Q: The target is a DUF1795 domain-containing protein from a Spirochaetaceae bacterium.

Target sequence: MNTDNGFEEEVQRYLLAELGVALHVPSLWEVASSETGTLAAYADAAFFAPAEYGYRSSVVFSRELLVPSNPEQFEELIEGVLAAMQDSPGIEIIGSGRASQNSMPAWILRYRRTRAGHPHNYEQLLVLVVTDMMRGTMLHIDASTISPLAERHLPLLMRILNSLEPARTSPE

Starting minibinder: SEEQEALRRELEEQFAEFKAAYRRGFGALTDRIVEEFADVLLRAKEELPELFEEMKPYRFVIAMFVPERVAEAAR

Modelled complex:
């Protein structure tokens, strides 16, 4: 098993062909992408850590249907999401920034969420990444963990997200 | 069926409530509204595909506000 890719543990590469991307995820994590399961009501694909403290840290993918078709519309979407988050009770914005993920324009938002009746804060990363600007395809990726796991799992979630790359047909 | 039509109307009313709150801003998306929306998404996906397609653009809210529902659904 190979740990030379910047992960401290064994990882596997997953191809999410319908979403146009691939990524590396720790081998002990569970993948869920069934269209016939209850997950499909909420997401197109998801990866879950083994449970700790009653929670499974996760990376959740949704293909967005309200998708910008040019850079100005992407900026308008980002501004709208940020404004909406600033008005949300129980959400603390820690930081945000533009990125390019393997030549895919992207935006990342680091936020913390407190929810009444829950024993732990949620530590989250939202990524919007444009996989094909001409077709207007974009992914909404939400990665989450909880406060007791954050020191270990936020860096891991970032490494998973940083492994994201465009999916390609077989090379010639 | 009469039972299917009653279900459809119930889910459409709950979706309309969610949309109304969404238009007012994320601050209007209370725990109750978001949890009900998660339930409606699940029922519509299973029972009412045309309604589900109308709801899909909004489902990103679940991962943002109630990620534990996504984790539970994957079980």
């Amino acid at each position: 098993m190979n740990t030379d890719n910047g992960f401290e543990e064994e990882v596997q590469r997953y191809l999410l062909a319908e979403l146009g991307v691939a990524l590396h995820v720790p081998s002990l994590w569970e993948v869920a992408s069934s269209e016939t399961g209850t997950l499909a009501a909420y997401a197109d694909a998801a990866f879950f850590a083994p449970a700790e403290y009653g929670y499974r840290s996760s990376v959740v993918f949704s293909r967005e249907l309200l998708v910008p078709s040019n850079p100005e519309q992407f900026e308008e979407l980002i501004e709208g999401v940020l404004a909406a988050m600033q008005d949300s009770p129980g959400i603390e914005i820690i930081g945000s920034g533009r990125a390019s993920q393997n030549s895919m324009p992207a935006w990342i938002l680091r936020y913390r969420r407190t929810r009444a009746g829950h024993p732990h804060n949620y530590e989250q990363l939202l990524v919007l990444v444009v996989t094909d600007m001409m077709r207007g395809t974009m992914l909404h990726i939400d990665a989450s963990t909880i406060s007791p796991l954050a020191e270990r799992h936020l860096p891991l979630l970032m490494r998973i997200l940083n492994s994201l790359e465009p999916a390609r047909t077989s090379p010639e | 069926s009469e039972e299917q039509e009653a279900l459809r109307r119930e889910l459409e009313e709950q979706f309309a409530e969610f949309k109304a709150a969404y238009r007012r801003g994320f601050g209007a998306l209370t725990d109750r509204i978001v949890e009900e929306f998660a339930d409606v998404l699940l029922r519509a996906k299973e029972e009412l595909p045309e309604l589900f397609e109308e709801m899909k653009p909004y489902r990103f809210v679940i991962a943002m506000f109630v990620p534990e529902r996504v984790a539970e659904a994957a079980r």

A: All structures and binding effects discussed here are predicted by computation, not measured.

Q: What does the binder mutation A63->I do in the first round?

A: Predicted affinity is about the same, so the starting design remains the running best. Isoleucine, like alanine, reaches from helix 3 to target V60 and D142. A backbone hydrogen bond to target Q124 disappears, while binder P57 and R59 gain contacts that may offset the loss.

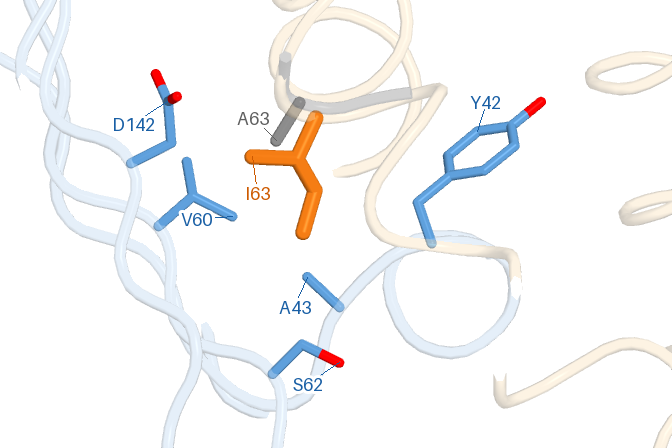
A63->I near target V60 and D142, with the old side chain gray, the new one orange and target residues blue. Dashes in these pictures mark polar contacts in a single prediction; the description keeps to bonds found in a majority of the models.

Q: How about M64->T, next along the helix?

A: It underperforms in silico and is dropped. Methionine rests against target M85 and H140, whereas threonine hydrogen-bonds to H140 and D142, and its backbone switches partner from target R113 to Y111. The short, branched side chain may fill this space less well.

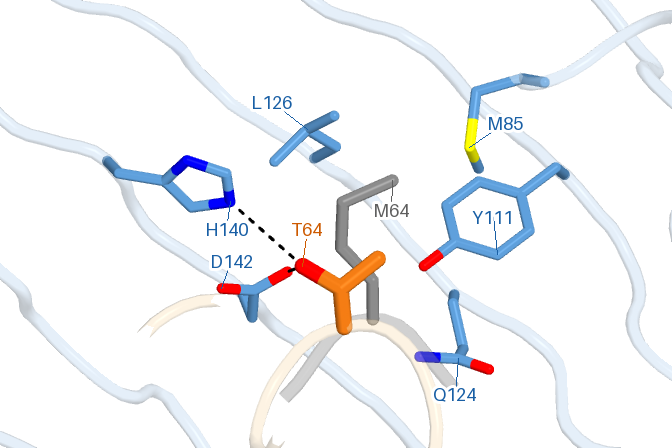
M64->T among target M85, Y111, H140 and D142.

Q: What happens with A63->E?

A: This is a far poorer predicted binder, so alanine stays. Glutamate still meets target V60 and D142 but loses the backbone bond to target Q124. A negative charge beside a valine and an aspartate probably costs more than the contacts gained elsewhere repay.

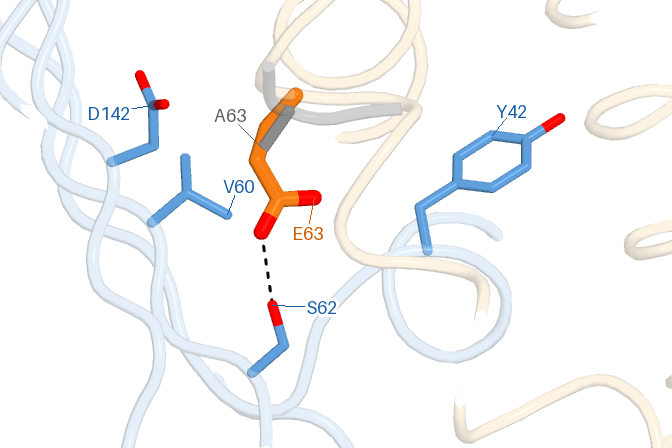
A63->E beside target V60, S62 and D142.

Q: And M64->Q?

A: It outperforms the starting design in silico and becomes the running best. Methionine's packing gives way to light contact with target M85, H140 and their neighbors, while binder E68 gains contact with target Y122, and binder V70 with target Y42. A long, neutral, polar side chain may suit this partly polar site, though such faint contacts do not establish the reason.

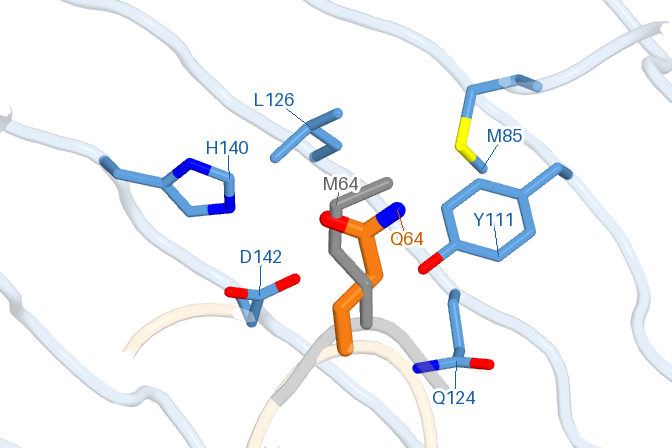
M64->Q surrounded by target M85, Y111, Q124 and H140.

Q: With that carried forward, how does L42->Q in helix 2 fare?

A: Predicted affinity is lower, and leucine is retained. It nestles against target T38, A41 and Y42, which glutamine only grazes. Binder R69 and V70 also lose their hold on target Y42, suggesting that a nonpolar side chain here supports the surrounding patch.

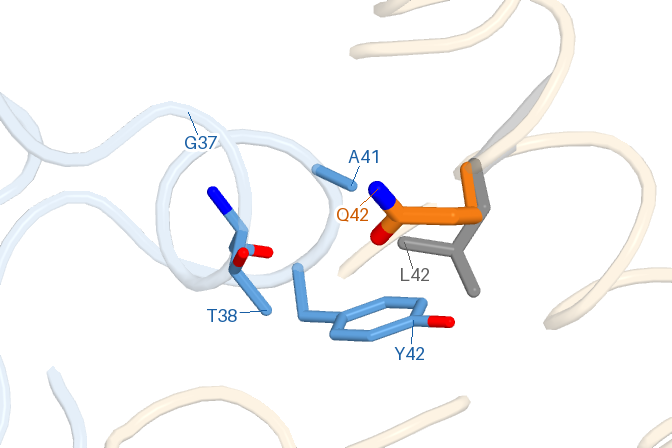
L42->Q facing target T38, A41 and Y42.

Q: What about F60->Y in helix 3?

A: It is predicted to diminish binding sharply and is set aside. Both rings lie against target H140, but binder V70 loses contact with target Y42. The added hydroxyl may be hard to accommodate, although the contacts alone do not explain so large an effect.

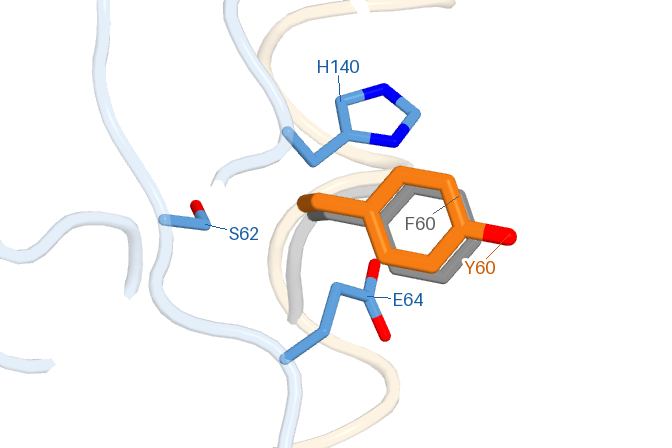
F60->Y near target S62, E64 and H140.

Q: What comes of reversing a charge in helix 2 with E36->R?

A: The result is a better predicted binder, so R36 joins Q64 in the running best. Neither glutamate nor arginine touches the target consistently. Binder E68 gains contact with target Y55, but how the mutation helps is unclear; an indirect electrostatic effect is possible.

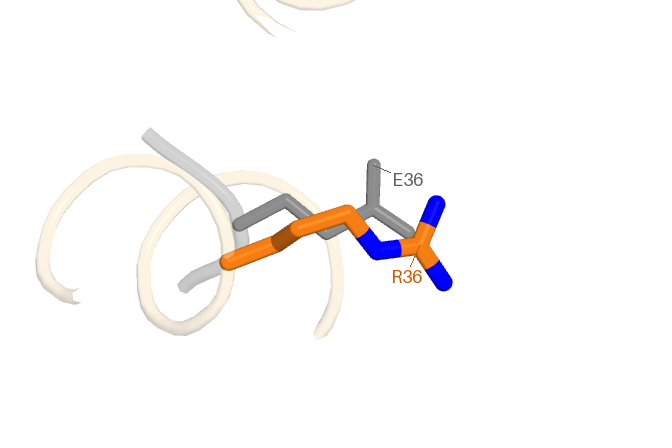
E36->R, with no target residue near enough to be drawn.

Q: How does L42->E compare with that design?

A: It underperforms badly in silico and is discarded. Glutamate touches target T38 and Y42, even hydrogen-bonding to the latter, but gives up leucine's contact with target A41. Together with the glutamine result, this suggests that the patch disfavors polarity at this position, and negative charge especially.

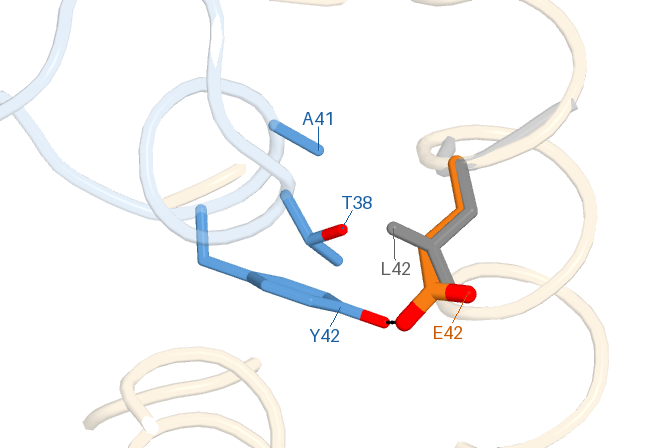
L42->E against target T38, A41 and Y42.

Q: And A74->D, in helix 4?

A: Predicted affinity is much lower, leaving the running best unchanged. Alanine sits against target F48, and an aromatic face is plausibly a poor partner for a carboxylate. The variant cannot be placed reliably on the target, so its contacts are unknown.

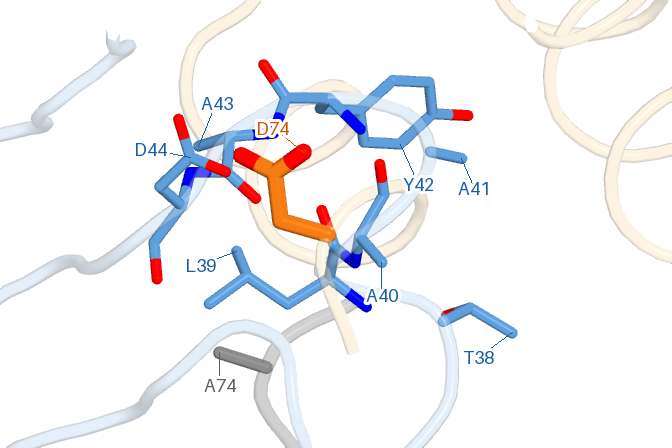
A74->D laid onto the earlier design's pose, with target T38, L39 and Y42.

Q: What does F60->H do?

A: It is predicted to boost binding, and the running best now carries R36, H60 and Q64. Histidine preserves the ring contact with target H140 and adds a hydrogen bond to it, while binder R59 gains a bond to the backbone of target A43. The compact ring seems to position a polar group where the longer tyrosine cannot.

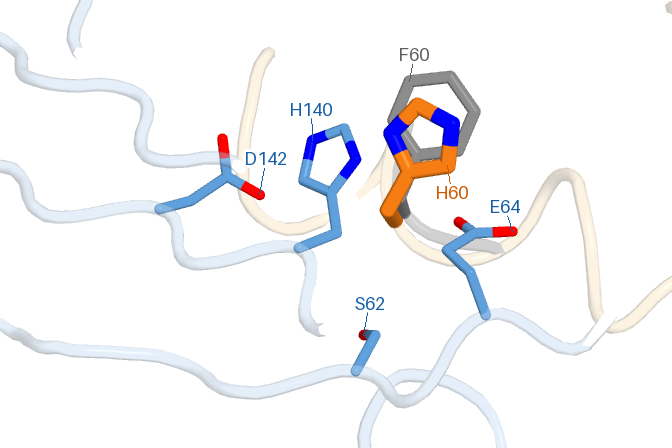
F60->H beside target S62, E64, H140 and D142.

Q: How about its neighbor, with R59->Y?

A: That gives a poorer predicted binder and is not kept. Arginine forms a salt bridge with target D44 and hydrogen-bonds to the target backbone at A40 and A43. Tyrosine lies along the same stretch and hydrogen-bonds to D44, but that apparently cannot replace the charge pairing and backbone bonds.

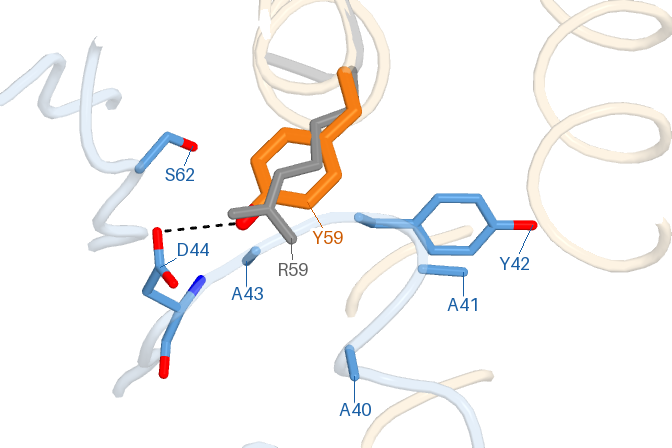
R59->Y alongside target A40, Y42, A43 and D44.

Q: What is the outcome for K45->W in helix 2?

A: In silico it underperforms by a wide margin, so lysine remains. Lysine leans on target A40 and A41, while the tryptophan variant has no dependable modelled placement. Its bulky rings may not fit there, but that is conjecture.

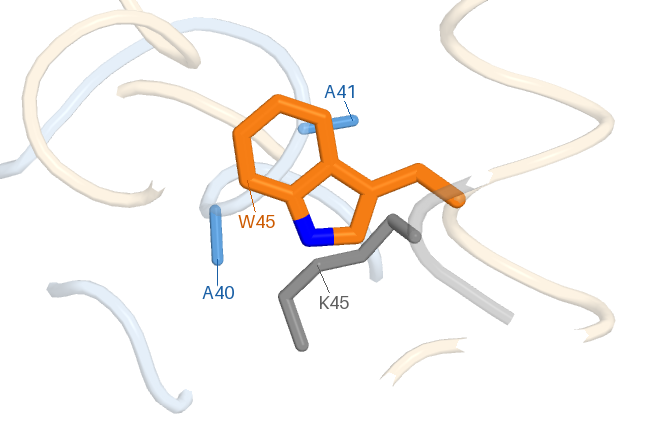
K45->W overlaid on the earlier design's pose, near target A40 and A41.

Q: And R59->K?

A: Predicted affinity is lower, and arginine stays. Lysine retains the salt bridge with target D44 but not the bonds to the backbone of target A40 and A43. Binder A73 also loses its backbone bonds to target T38 and L39. Charge alone appears insufficient without arginine's branched array of hydrogen-bond donors.

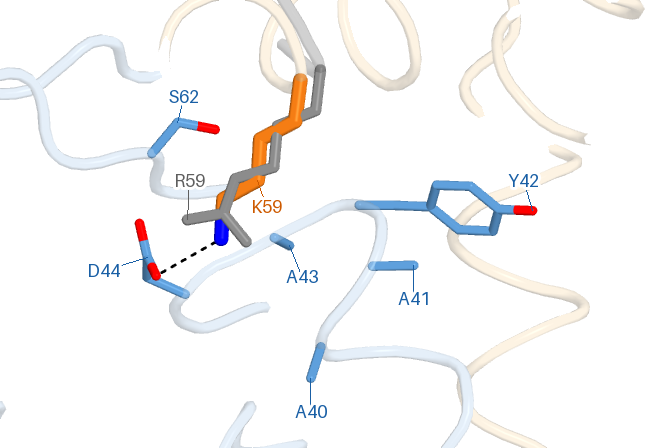
R59->K near target A40, A43 and D44.

Q: What if Q64->M restores the original residue?

A: The reversal is predicted to diminish binding greatly, so glutamine is kept. In the running best, Q64 makes backbone hydrogen bonds with target R113 and Q124. Methionine trades the Q124 bond for one to target Y111 and rests on target M85, while binder L42 loses contact with target A41 and Y42. Glutamine may therefore help seat the wider interface.

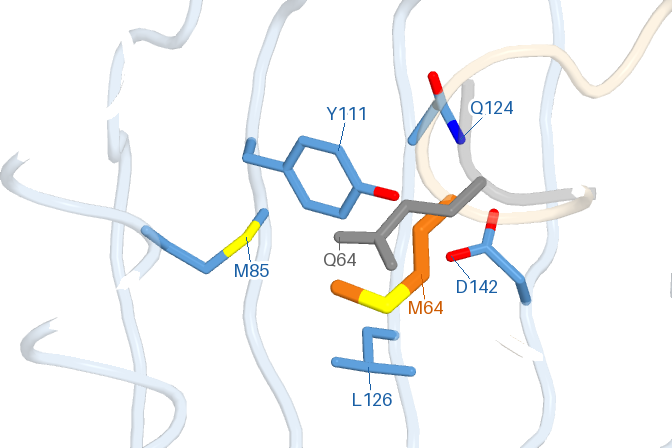
Q64->M among target M85, Y111 and Q124.

Q: How does the round with E35->V turn out?

A: Predicted affinity is essentially unchanged, and the running best stands. Valine at this helix 2 position has no lasting target contact, so the salt bridge to target R115 goes, as do some contacts of binder D31 and E68. That bridge seems dispensable, perhaps because water competes for both charges.

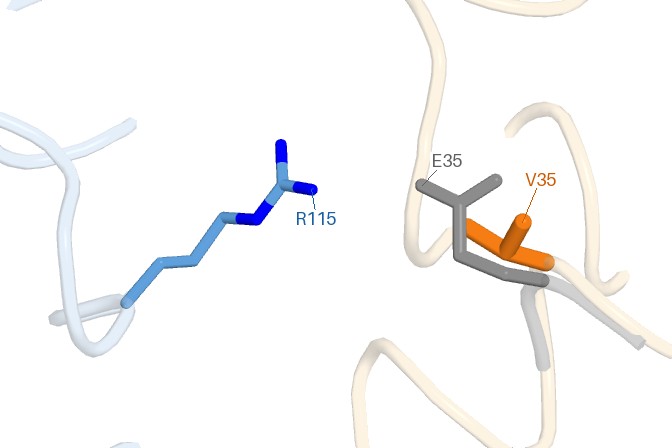
E35->V with target R115.

Q: What about F65->L in helix 3?

A: The two designs perform about equally in silico, so phenylalanine stays. Leucine keeps both the packing and the backbone hydrogen bond with target R113, although binder F26 loses touch with target A84. An aromatic ring appears unnecessary here.

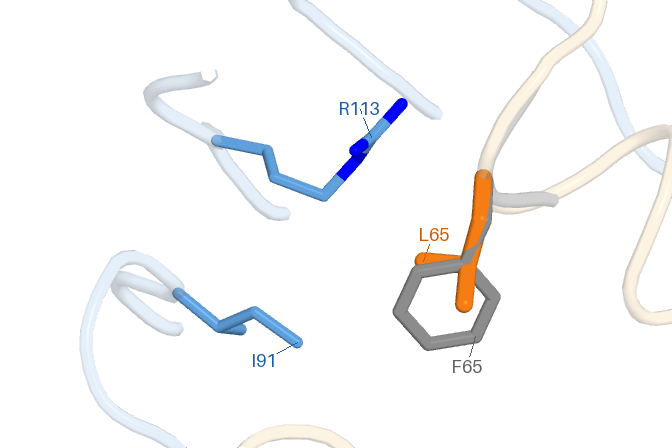
F65->L next to target I91 and R113.

Q: And G27->L, in the loop before helix 2?

A: It makes a much poorer predicted binder and is not adopted. Glycine's backbone hydrogen-bonds to target S88. Leucine instead presses against target D87, S88 and P89, and the bond between binder H60 and target H140 is lost. The loop may need glycine's small size or unusual backbone freedom.

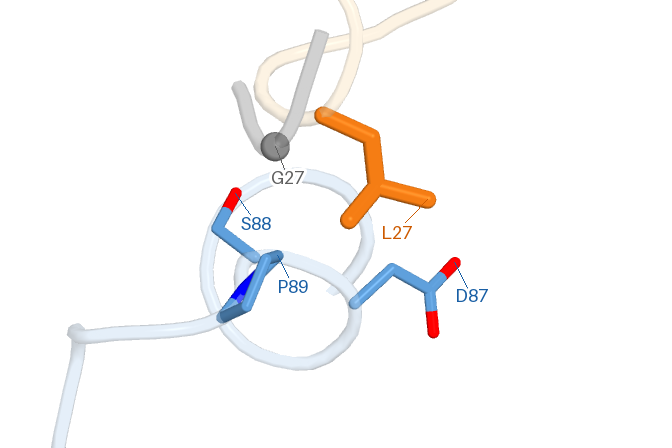
G27->L against target D87, S88 and P89.

Q: Which design is best overall?

A: The one carrying E36->R + F60->H + M64->Q. It far outperforms the starting design in silico, and its interface is modelled with confidence.

Final sequence: SEEQEALRRELEEQFAEFKAAYRRGFGALTDRIVERFADVLLRAKEELPELFEEMKPYRHVIAQFVPERVAEAAR

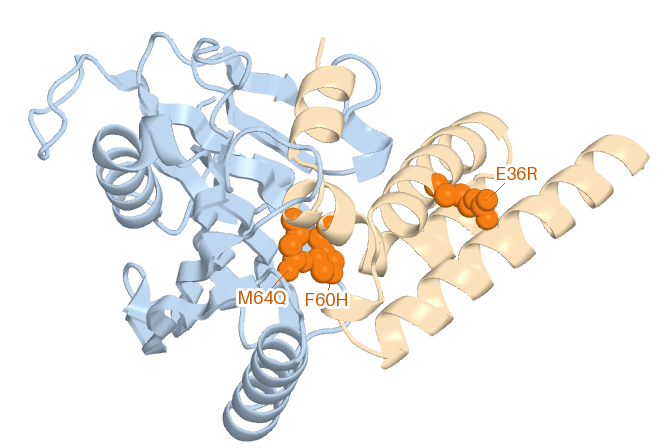
The final complex, with the target pale blue, the binder pale orange and side chains that differ from the start as orange spheres.

Q: So what does this target want from a binder?

A: The predictions favor nonpolar packing around target Y42, supplied by binder A38, L41, L42, I62 and A73, though only L42 among these is probed by mutation. Nearby they favor arginine at binder position 59, reaching both target D44 and the adjacent backbone. Toward target H140 and Q124 they prefer polar side chains of the appropriate shape: histidine at binder position 60 and glutamine at 64. Arginine at binder position 36 is favored without steady target contact.

On the binder, isoleucine at 63, valine at 35 and leucine at 65 are tolerated. The predictions argue against acidic residues at 42, 63 and 74, which face nonpolar target groups, and against extra bulk such as leucine at 27, tryptophan at 45 or tyrosine at 60. A new hydrogen bond seems to help only when the side chain also fits its surroundings.